# Side-chain changes in a minibinder against ribosomal protein bL21

The target is large ribosomal subunit protein bL21 from Pectobacterium carotovorum subsp. carotovorum, and the binder is a helical protein of 76 residues. All structures and outcomes here are model predictions, with no experiment behind them.

Target sequence: MYAVFQSGGKQHRVSEGQTVRLEKLDIATGEAVEFDQVLMVANGEEIKIGVPFVDGGKIKAEVVAHGRGEKVKIVKFRRRKHYRKQAGHRQWFTDVKITGISA

Starting design: GEEEIIARIIRRMQRETKRAVALFLRNGRFDLAIRLVVFFAEQAKNVRDLRDLRRFLREFRRLIRELLEEFREEAQ

This is the structural model for those sequences.
Amino acid sequence: MYAVFQSGGKQHRVSEGQTVRLEKLDIATGEAVEFDQVLMVANGEEIKIGVPFVDGGKIKAEVVAHGRGEKVKIVKFRRRKHYRKQAGHRQWFTDVKITGISA
Amino acid sequence: GEEEIIARIIRRMQRETKRAVALFLRNGRFDLAIRLVVFFAEQAKNVRDLRDLRRFLREFRRLIRELLEEFREEAQ
Repeated sequence: MYAVFQSGGKQHRVSEGQTVRLEKLDIATGEAVEFDQVLMVANGEEIKIGVPFVDGGKIKAEVVAHGRGEKVKIVKFRRRKHYRKQAGHRQWFTDVKITGISA
Repeated sequence: GEEEIIARIIRRMQRETKRAVALFLRNGRFDLAIRLVVFFAEQAKNVRDLRDLRRFLREFRRLIRELLEEFREEAQ
């Protein structure tokens, strides 16, 4: 059984037991979290598709870790100034372990 | 009424989406399945009248055609 859910404007394909890296959540390590923005649930041949979200769809997870990702280099074109300005931008993330999928 | 027609057609498209997704998932093409699911979810909520529905249906058929073509290329 696996599902696709949306968090932080991104879609994540997950199965039970999987660890997935999400946009930062303000939830302490070790705490449980539920996601209800489930776009699809597949259980063998049985597939549920959301419009936009699957009714009763839930992803249960546990927060494993928080951290900062790599800097995202933003290349700004300065066609007339002969330099490239790079702004370092680190994104905070939250790793969660999927403990259950239901719909 | 117009709302009943829209609902009926969207339900048909949902069934078509389910069938295509099943095909992609059965063959390990999660990338194609996700693209279709996301498109359907985002676009279906924006349909308010028959004009919107017609645009949605046109784009839906185009996307399914593209995904199936990409699917066939991998299978060869």

Binder helix 1 lies along the target strand carrying Ile47 and Ile49, and binder Gln14 hydrogen-bonds to the Ile49 backbone. Helix 2 runs from target Tyr2 and Arg13, across Val4, Leu39 and Met40, to the loop at Val51 and Pro52. Each round modifies the incumbent, the best design so far, and is compared with it.

## Round 1: F30L, I34T, A41V

What these changes do is reduce predicted binding. Binder Leu30 and Val41 keep their predecessors' partners, and Thr34 adds target Arg13 to its Val4 contact. The contacts do not explain the loss, and the starting design stays.

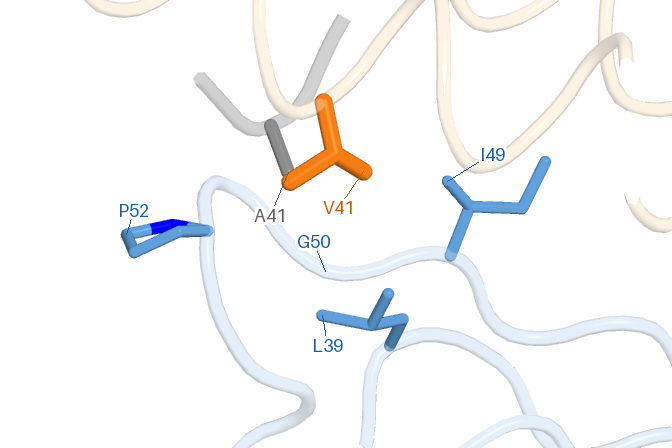
A41V beside target Leu39, Ile49, Gly50 and Pro52, with the old side chain gray, the new one orange and the target blue. These views use one predicted model apiece and draw its polar contacts as dashes; some don't hold up in repeat predictions, and the text doesn't count them.

## Round 2: K18R

The effect of K18R on predicted binding is positive. Binder Lys18 touches target Ile47, whereas Arg18 spans Ile47 and Ile49, and binder Ile34 also gains target Arg13. The charge is unchanged, so arginine's reach and flat tip probably cover this nonpolar strand better. K18R is carried forward.

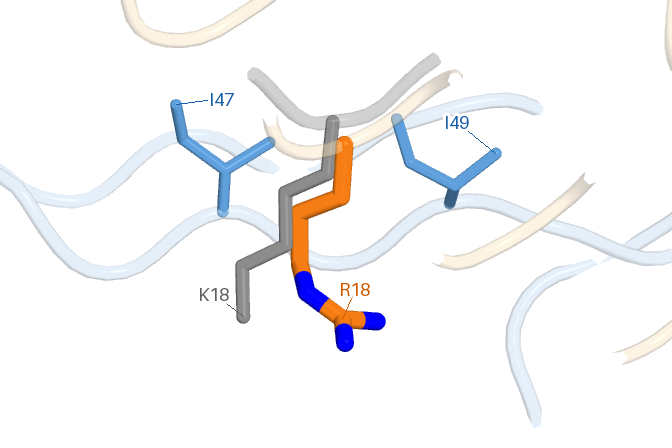
K18R beside target Ile47 and Ile49.

## Round 3: Q14K, V37Q

Outcome of this pair: a much less stable modelled complex. Binder position 14 loses its hydrogen bond to the target Ile49 backbone. Gln37 bonds to the backbone of target Leu39 and Gly50 but gives up Met40. The pose shifts, and binder Arg18 and Val21 leave target Ile47. The new bonds apparently cannot repay the disruption to helix 1, and both changes are dropped.

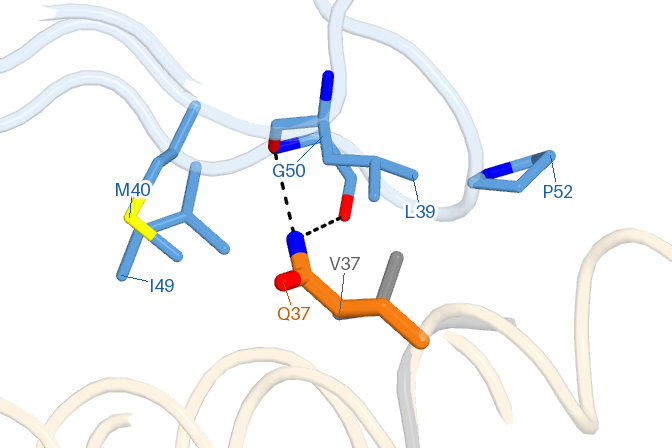
V37Q near target Leu39, Met40, Ile49, Gly50 and Pro52, with the old binder laid onto the new pose.

## Round 4: F30E, A41W

These changes sharply reduce predicted binding. Binder Glu30 keeps target Tyr2 and forms a salt bridge with Arg13, while Trp41 extends beyond target Pro52 to Gln6, Leu39 and Phe53. Placing a charge against Tyr2, or a large ring where alanine sat, may cost more than the added contacts return. The incumbent stays.

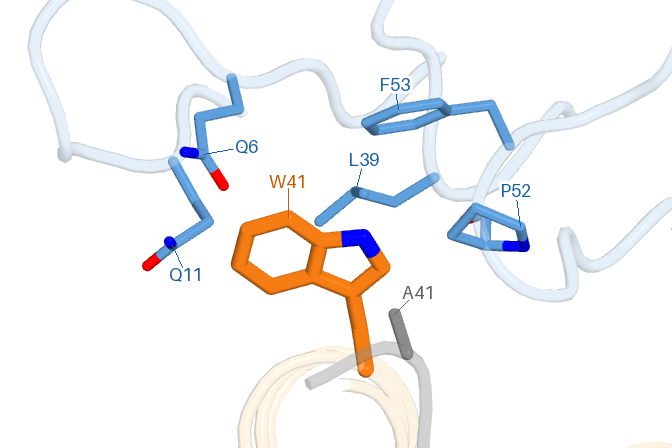
A41W among target Gln6, Gln11, Leu39, Pro52 and Phe53.

## Round 5: E74L

The effect of E74L on predicted binding is roughly neutral. This binder position lies in helix 3, and neither side chain makes lasting contact with the target. Glu74 stays.

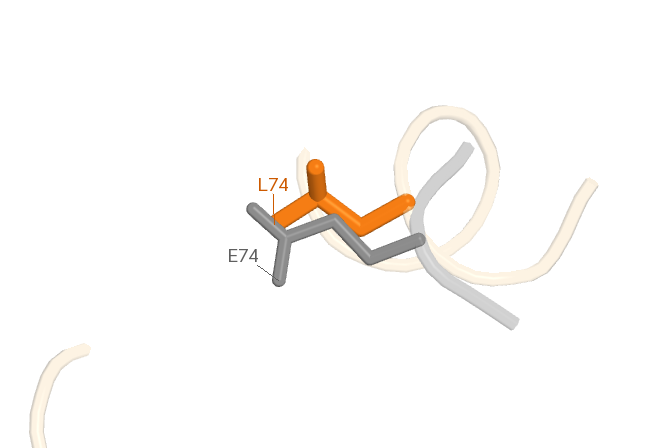
E74L, with no target residue close enough to draw.

## Round 6: I34W, V38D

Outcome of I34W with V38D: the modelled complex is strongly destabilized. In the incumbent, binder Ile34 rests against target Val4 and Arg13, and Val38 against Gln11. The variant cannot be placed reliably, so crowding by the ring or burial of the acid remain guesses. Both changes are discarded.

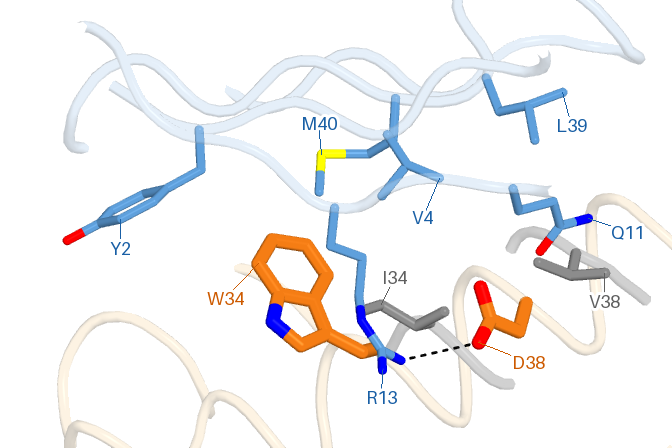
I34W and V38D near target Tyr2, Val4, Gln11, Arg13, Leu39 and Met40.

## Round 7: V21M, E42R

What this pair does is greatly weaken predicted binding. Binder Val21 sits against target Ile47 and Ile49, while Glu42 only grazes target Gln11. The variant's position is too uncertain to read new contacts or blame either change. The incumbent stands.

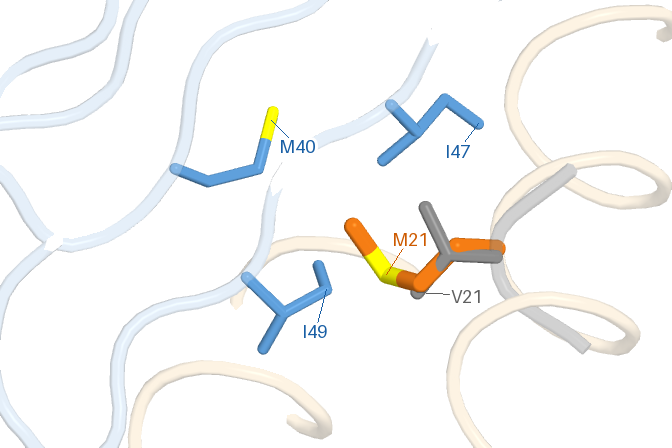
V21M near target Met40, Ile47 and Ile49.

## Round 8: V21L

The effect of V21L on predicted binding is strongly negative. Binder Leu21 meets the same target Ile47 and Ile49 as valine, so the contacts offer no explanation. A space too tight for a longer side chain would fit both this result and the methionine variant. Val21 stays.

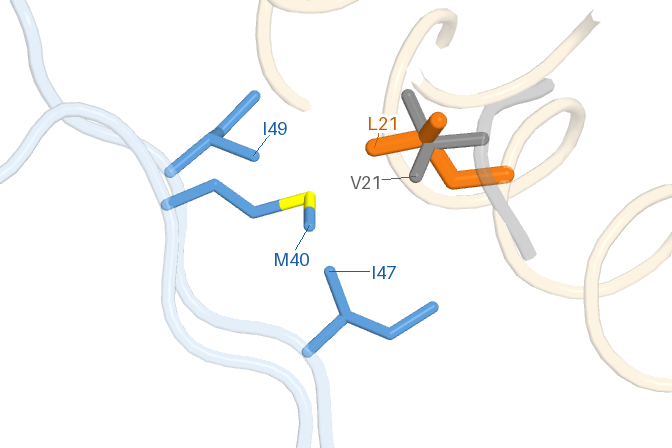
V21L near target Met40, Ile47 and Ile49.

## Round 9: R18W, F30W, A41D

Outcome of these changes: a far less stable predicted complex. Large rings replace binder Arg18, over target Ile47 and Ile49, and Phe30, by target Tyr2 and Arg13. An acid replaces the alanine facing target Pro52. No trustworthy arrangement emerges to separate their effects, and none is kept.

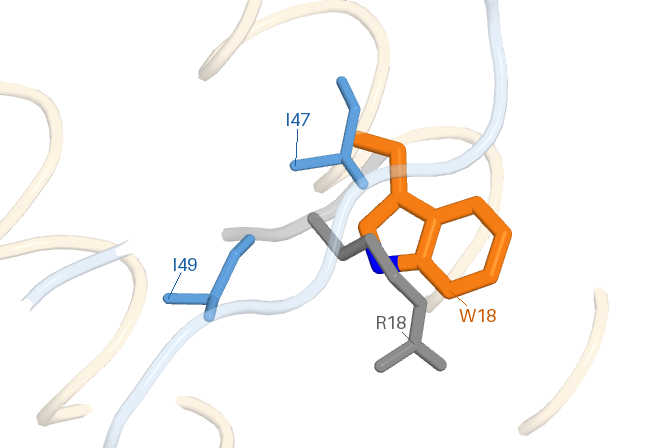
R18W beside target Ile47 and Ile49.

## Round 10: A22R, L53A, L63A

Together these changes boost predicted binding. Binder Ala22 only brushes target Ile47, but Arg22 lies against it and engages target Glu45 through a salt bridge and a backbone hydrogen bond. Binder Arg26 also pairs with Glu45, and Ala41 gains target Leu39, though Leu25 leaves Ile47.

Charge pairing is a plausible source of the gain, but the helix 3 alanines, which have no steady target contact, could act indirectly. All three changes are carried forward.

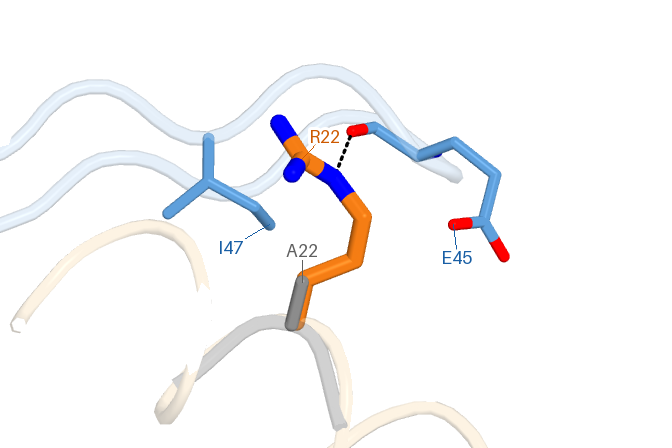
A22R beside target Glu45 and Ile47.

## Round 11: R18L, L25Y, F30M

The effect of this set on predicted binding is strongly negative. Binder Leu18 keeps target Ile47 and Ile49. Tyr25 leaves target Tyr2 for Ile47 and a hydrogen bond to the Gly44 backbone, and Met30 trades target Arg13 for Met40. Binder Arg22 loses its salt bridge and hydrogen bond to target Glu45, and Phe40 loses target Ile49. These indirect losses may explain the drop. The incumbent stays.

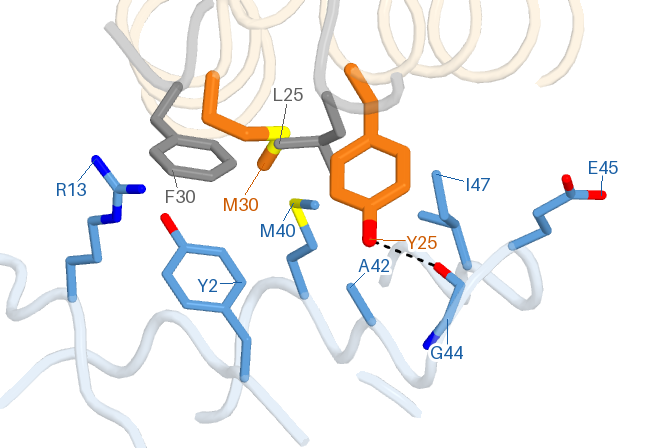
L25Y and F30M near target Tyr2, Arg13, Met40, Ala42, Gly44, Glu45 and Ile47.

## Round 12: Q14F, R22Q

Outcome of this pair: the modelled complex is greatly weakened. Phenylalanine cannot make binder Gln14's hydrogen bond to the target Ile49 backbone, and glutamine lacks Arg22's charge for target Glu45. Losing both polar anchors may be why the binder finds no well-defined position. Neither change is kept.

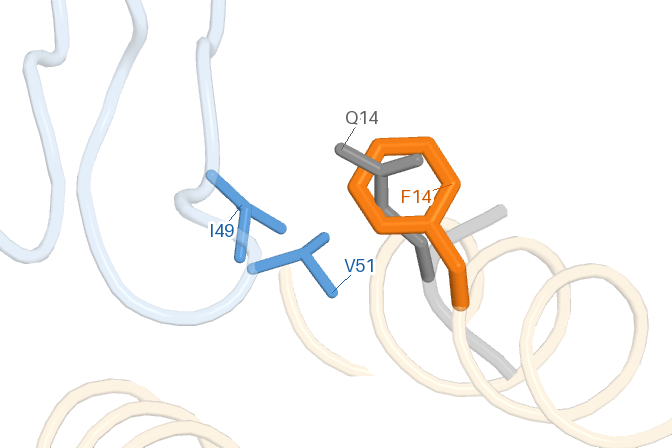
Q14F beside target Ile49 and Val51.

## Round 13: L25M, I34M

What these changes do is strengthen predicted binding. Binder Met25 keeps target Tyr2 and adds Ala42. Met34 keeps target Val4 and trades Arg13 for Gln11 and His12. Binder Val37 gains target Val4, while Val21 loses Ile49. Flexible, unbranched side chains may follow these strands more closely, and both are carried forward.

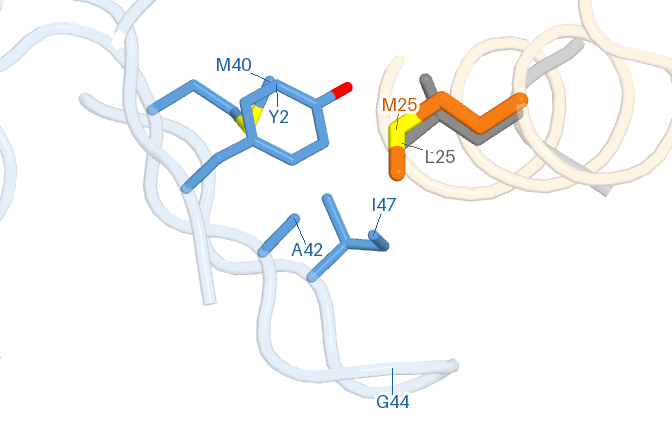
L25M among target Tyr2, Met40, Ala42, Gly44 and Ile47.

## Round 14: M34I, F40Y

The effect of this pair on predicted binding is strongly negative. Back as isoleucine, binder position 34 keeps target Gln11 but loses Val4 and His12. Tyr40 keeps target Val51 but loses Ile49, and binder Gln14 loses its Ile49 hydrogen bond. The added hydroxyl may disturb this nonpolar patch, although the reversion could share the blame. The incumbent stays.

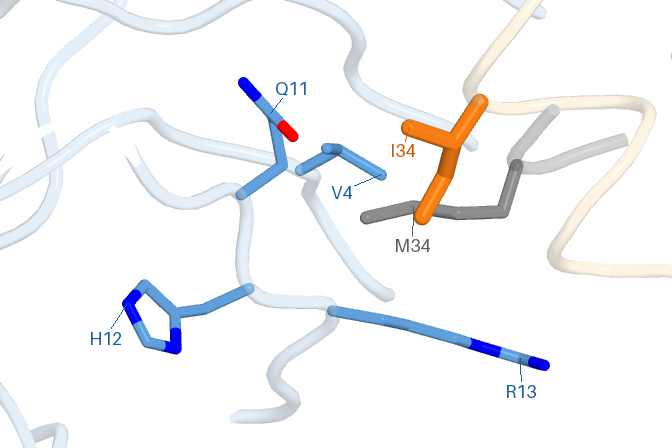
M34I near target Val4, Gln11, His12 and Arg13.

## Round 15: F30M, A44V, K45V

Outcome of these changes: a more stable modelled complex. Binder Met30 keeps target Arg13 and trades Tyr2 for Met40. Val44 extends alanine's contact with target Val51 to Pro52, which Val45 touches as lysine did. Binder Met34 gains target Arg13, while Val37 loses Val4.

The valines plausibly suit the nonpolar loop. F30M also appears in the losing set of round 11, so its own contribution is unclear. All three are carried forward.

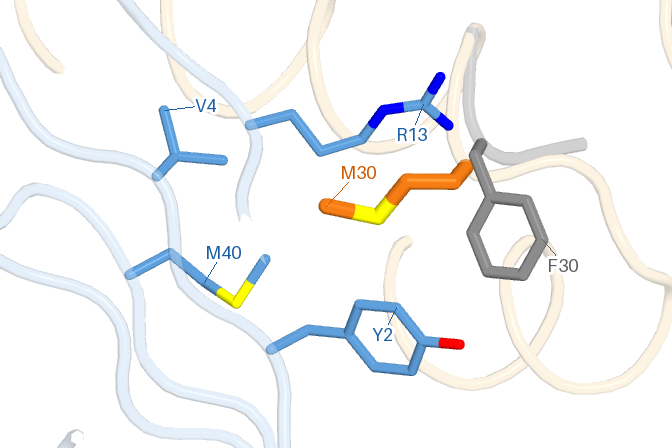
F30M near target Tyr2, Val4, Arg13 and Met40.

## Round 16: R26M, F40H, V44Q

This set sharply reduces predicted binding. Binder Met26 loses contact with target Glu45, and Arg22's salt bridge goes too. His40 hydrogen-bonds to the target Gly50 backbone but gives up Ile49, while Gln44 puts a polar group against target Val51 and Pro52. Lost charge pairing and poorer nonpolar cover may both matter. The incumbent stays.

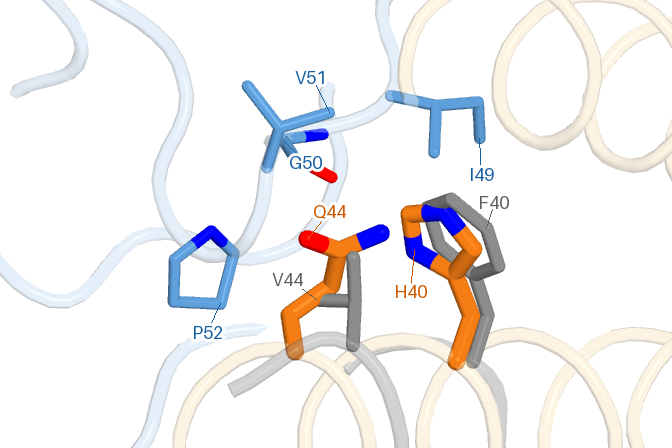
F40H and V44Q near target Ile49, Gly50, Val51 and Pro52.

## Round 17: E42F

The effect of E42F on predicted binding is about neutral. Binder Phe42 rests against target Gln11, which glutamate only skims, while Arg26 loses some contact with target Glu45. A ring at this polar edge seems to add little, and Glu42 stays.

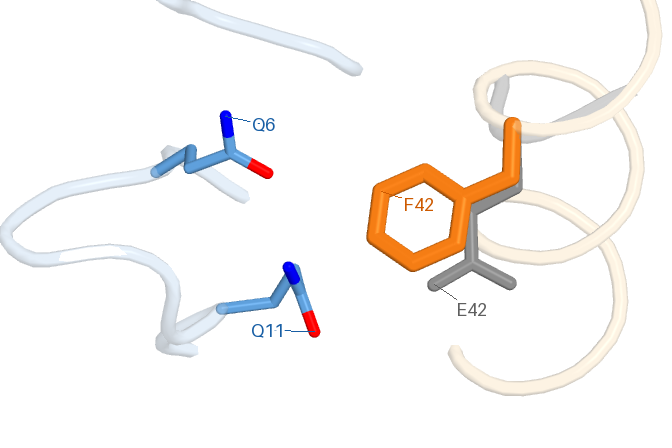
E42F beside target Gln6 and Gln11.

## Round 18: V38L, A41G, V44I

Outcome of these changes: the modelled complex is strongly destabilized. Binder Leu38 and Ile44 keep their predecessors' partners, but Gly41 loses target Leu39 and nearly loses Pro52. Binder Met30 also leaves target Met40. Glycine may leave a gap and loosen the helix, though the larger neighbours could contribute. None is kept.

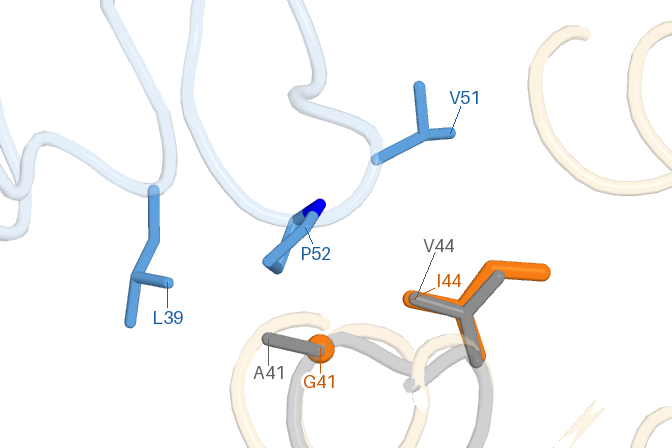
V44I and A41G near target Leu39, Val51 and Pro52.

## The final design

The best design is the one from round 15, carrying K18R, A22R, L25M, F30M, I34M, A44V, K45V, L53A and L63A. It is predicted to bind far better than the start, and its interface is modelled with confidence.

Final sequence: GEEEIIARIIRRMQRETRRAVRLFMRNGRMDLAMRLVVFFAEQVVNVRDLRDARRFLREFRRAIRELLEEFREEAQ

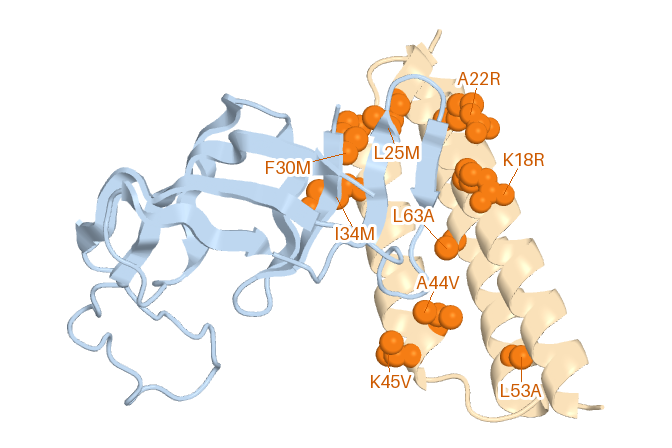
The final complex, with the target pale blue, the binder pale orange and side chains that differ from the start as orange spheres.

## What this target wants

On binder helix 1, the predictions favor Gln14 bonding to the target Ile49 backbone, with Arg18 and a compact Val21 over the Ile47–Ile49 strand. They also favor positive charge at binder positions 22 and 26, facing target Glu45.

Elsewhere they favor moderately sized nonpolar side chains. Binder methionines at 25, 30 and 34 cover target Tyr2, Val4, Arg13 and Met40, and Val37 meets target Leu39 and Met40. Binder Phe40, Ala41, Val44 and Val45 fit around the target's Val51–Pro52 loop.

The clearest single change to avoid is leucine at binder position 21. Combined changes also argue against tryptophans or acids within the contact face, polar groups at binder positions 37 and 40, and replacing Ala41. A new hydrogen bond or salt bridge does not by itself improve predicted binding, especially when established contacts are lost alongside it.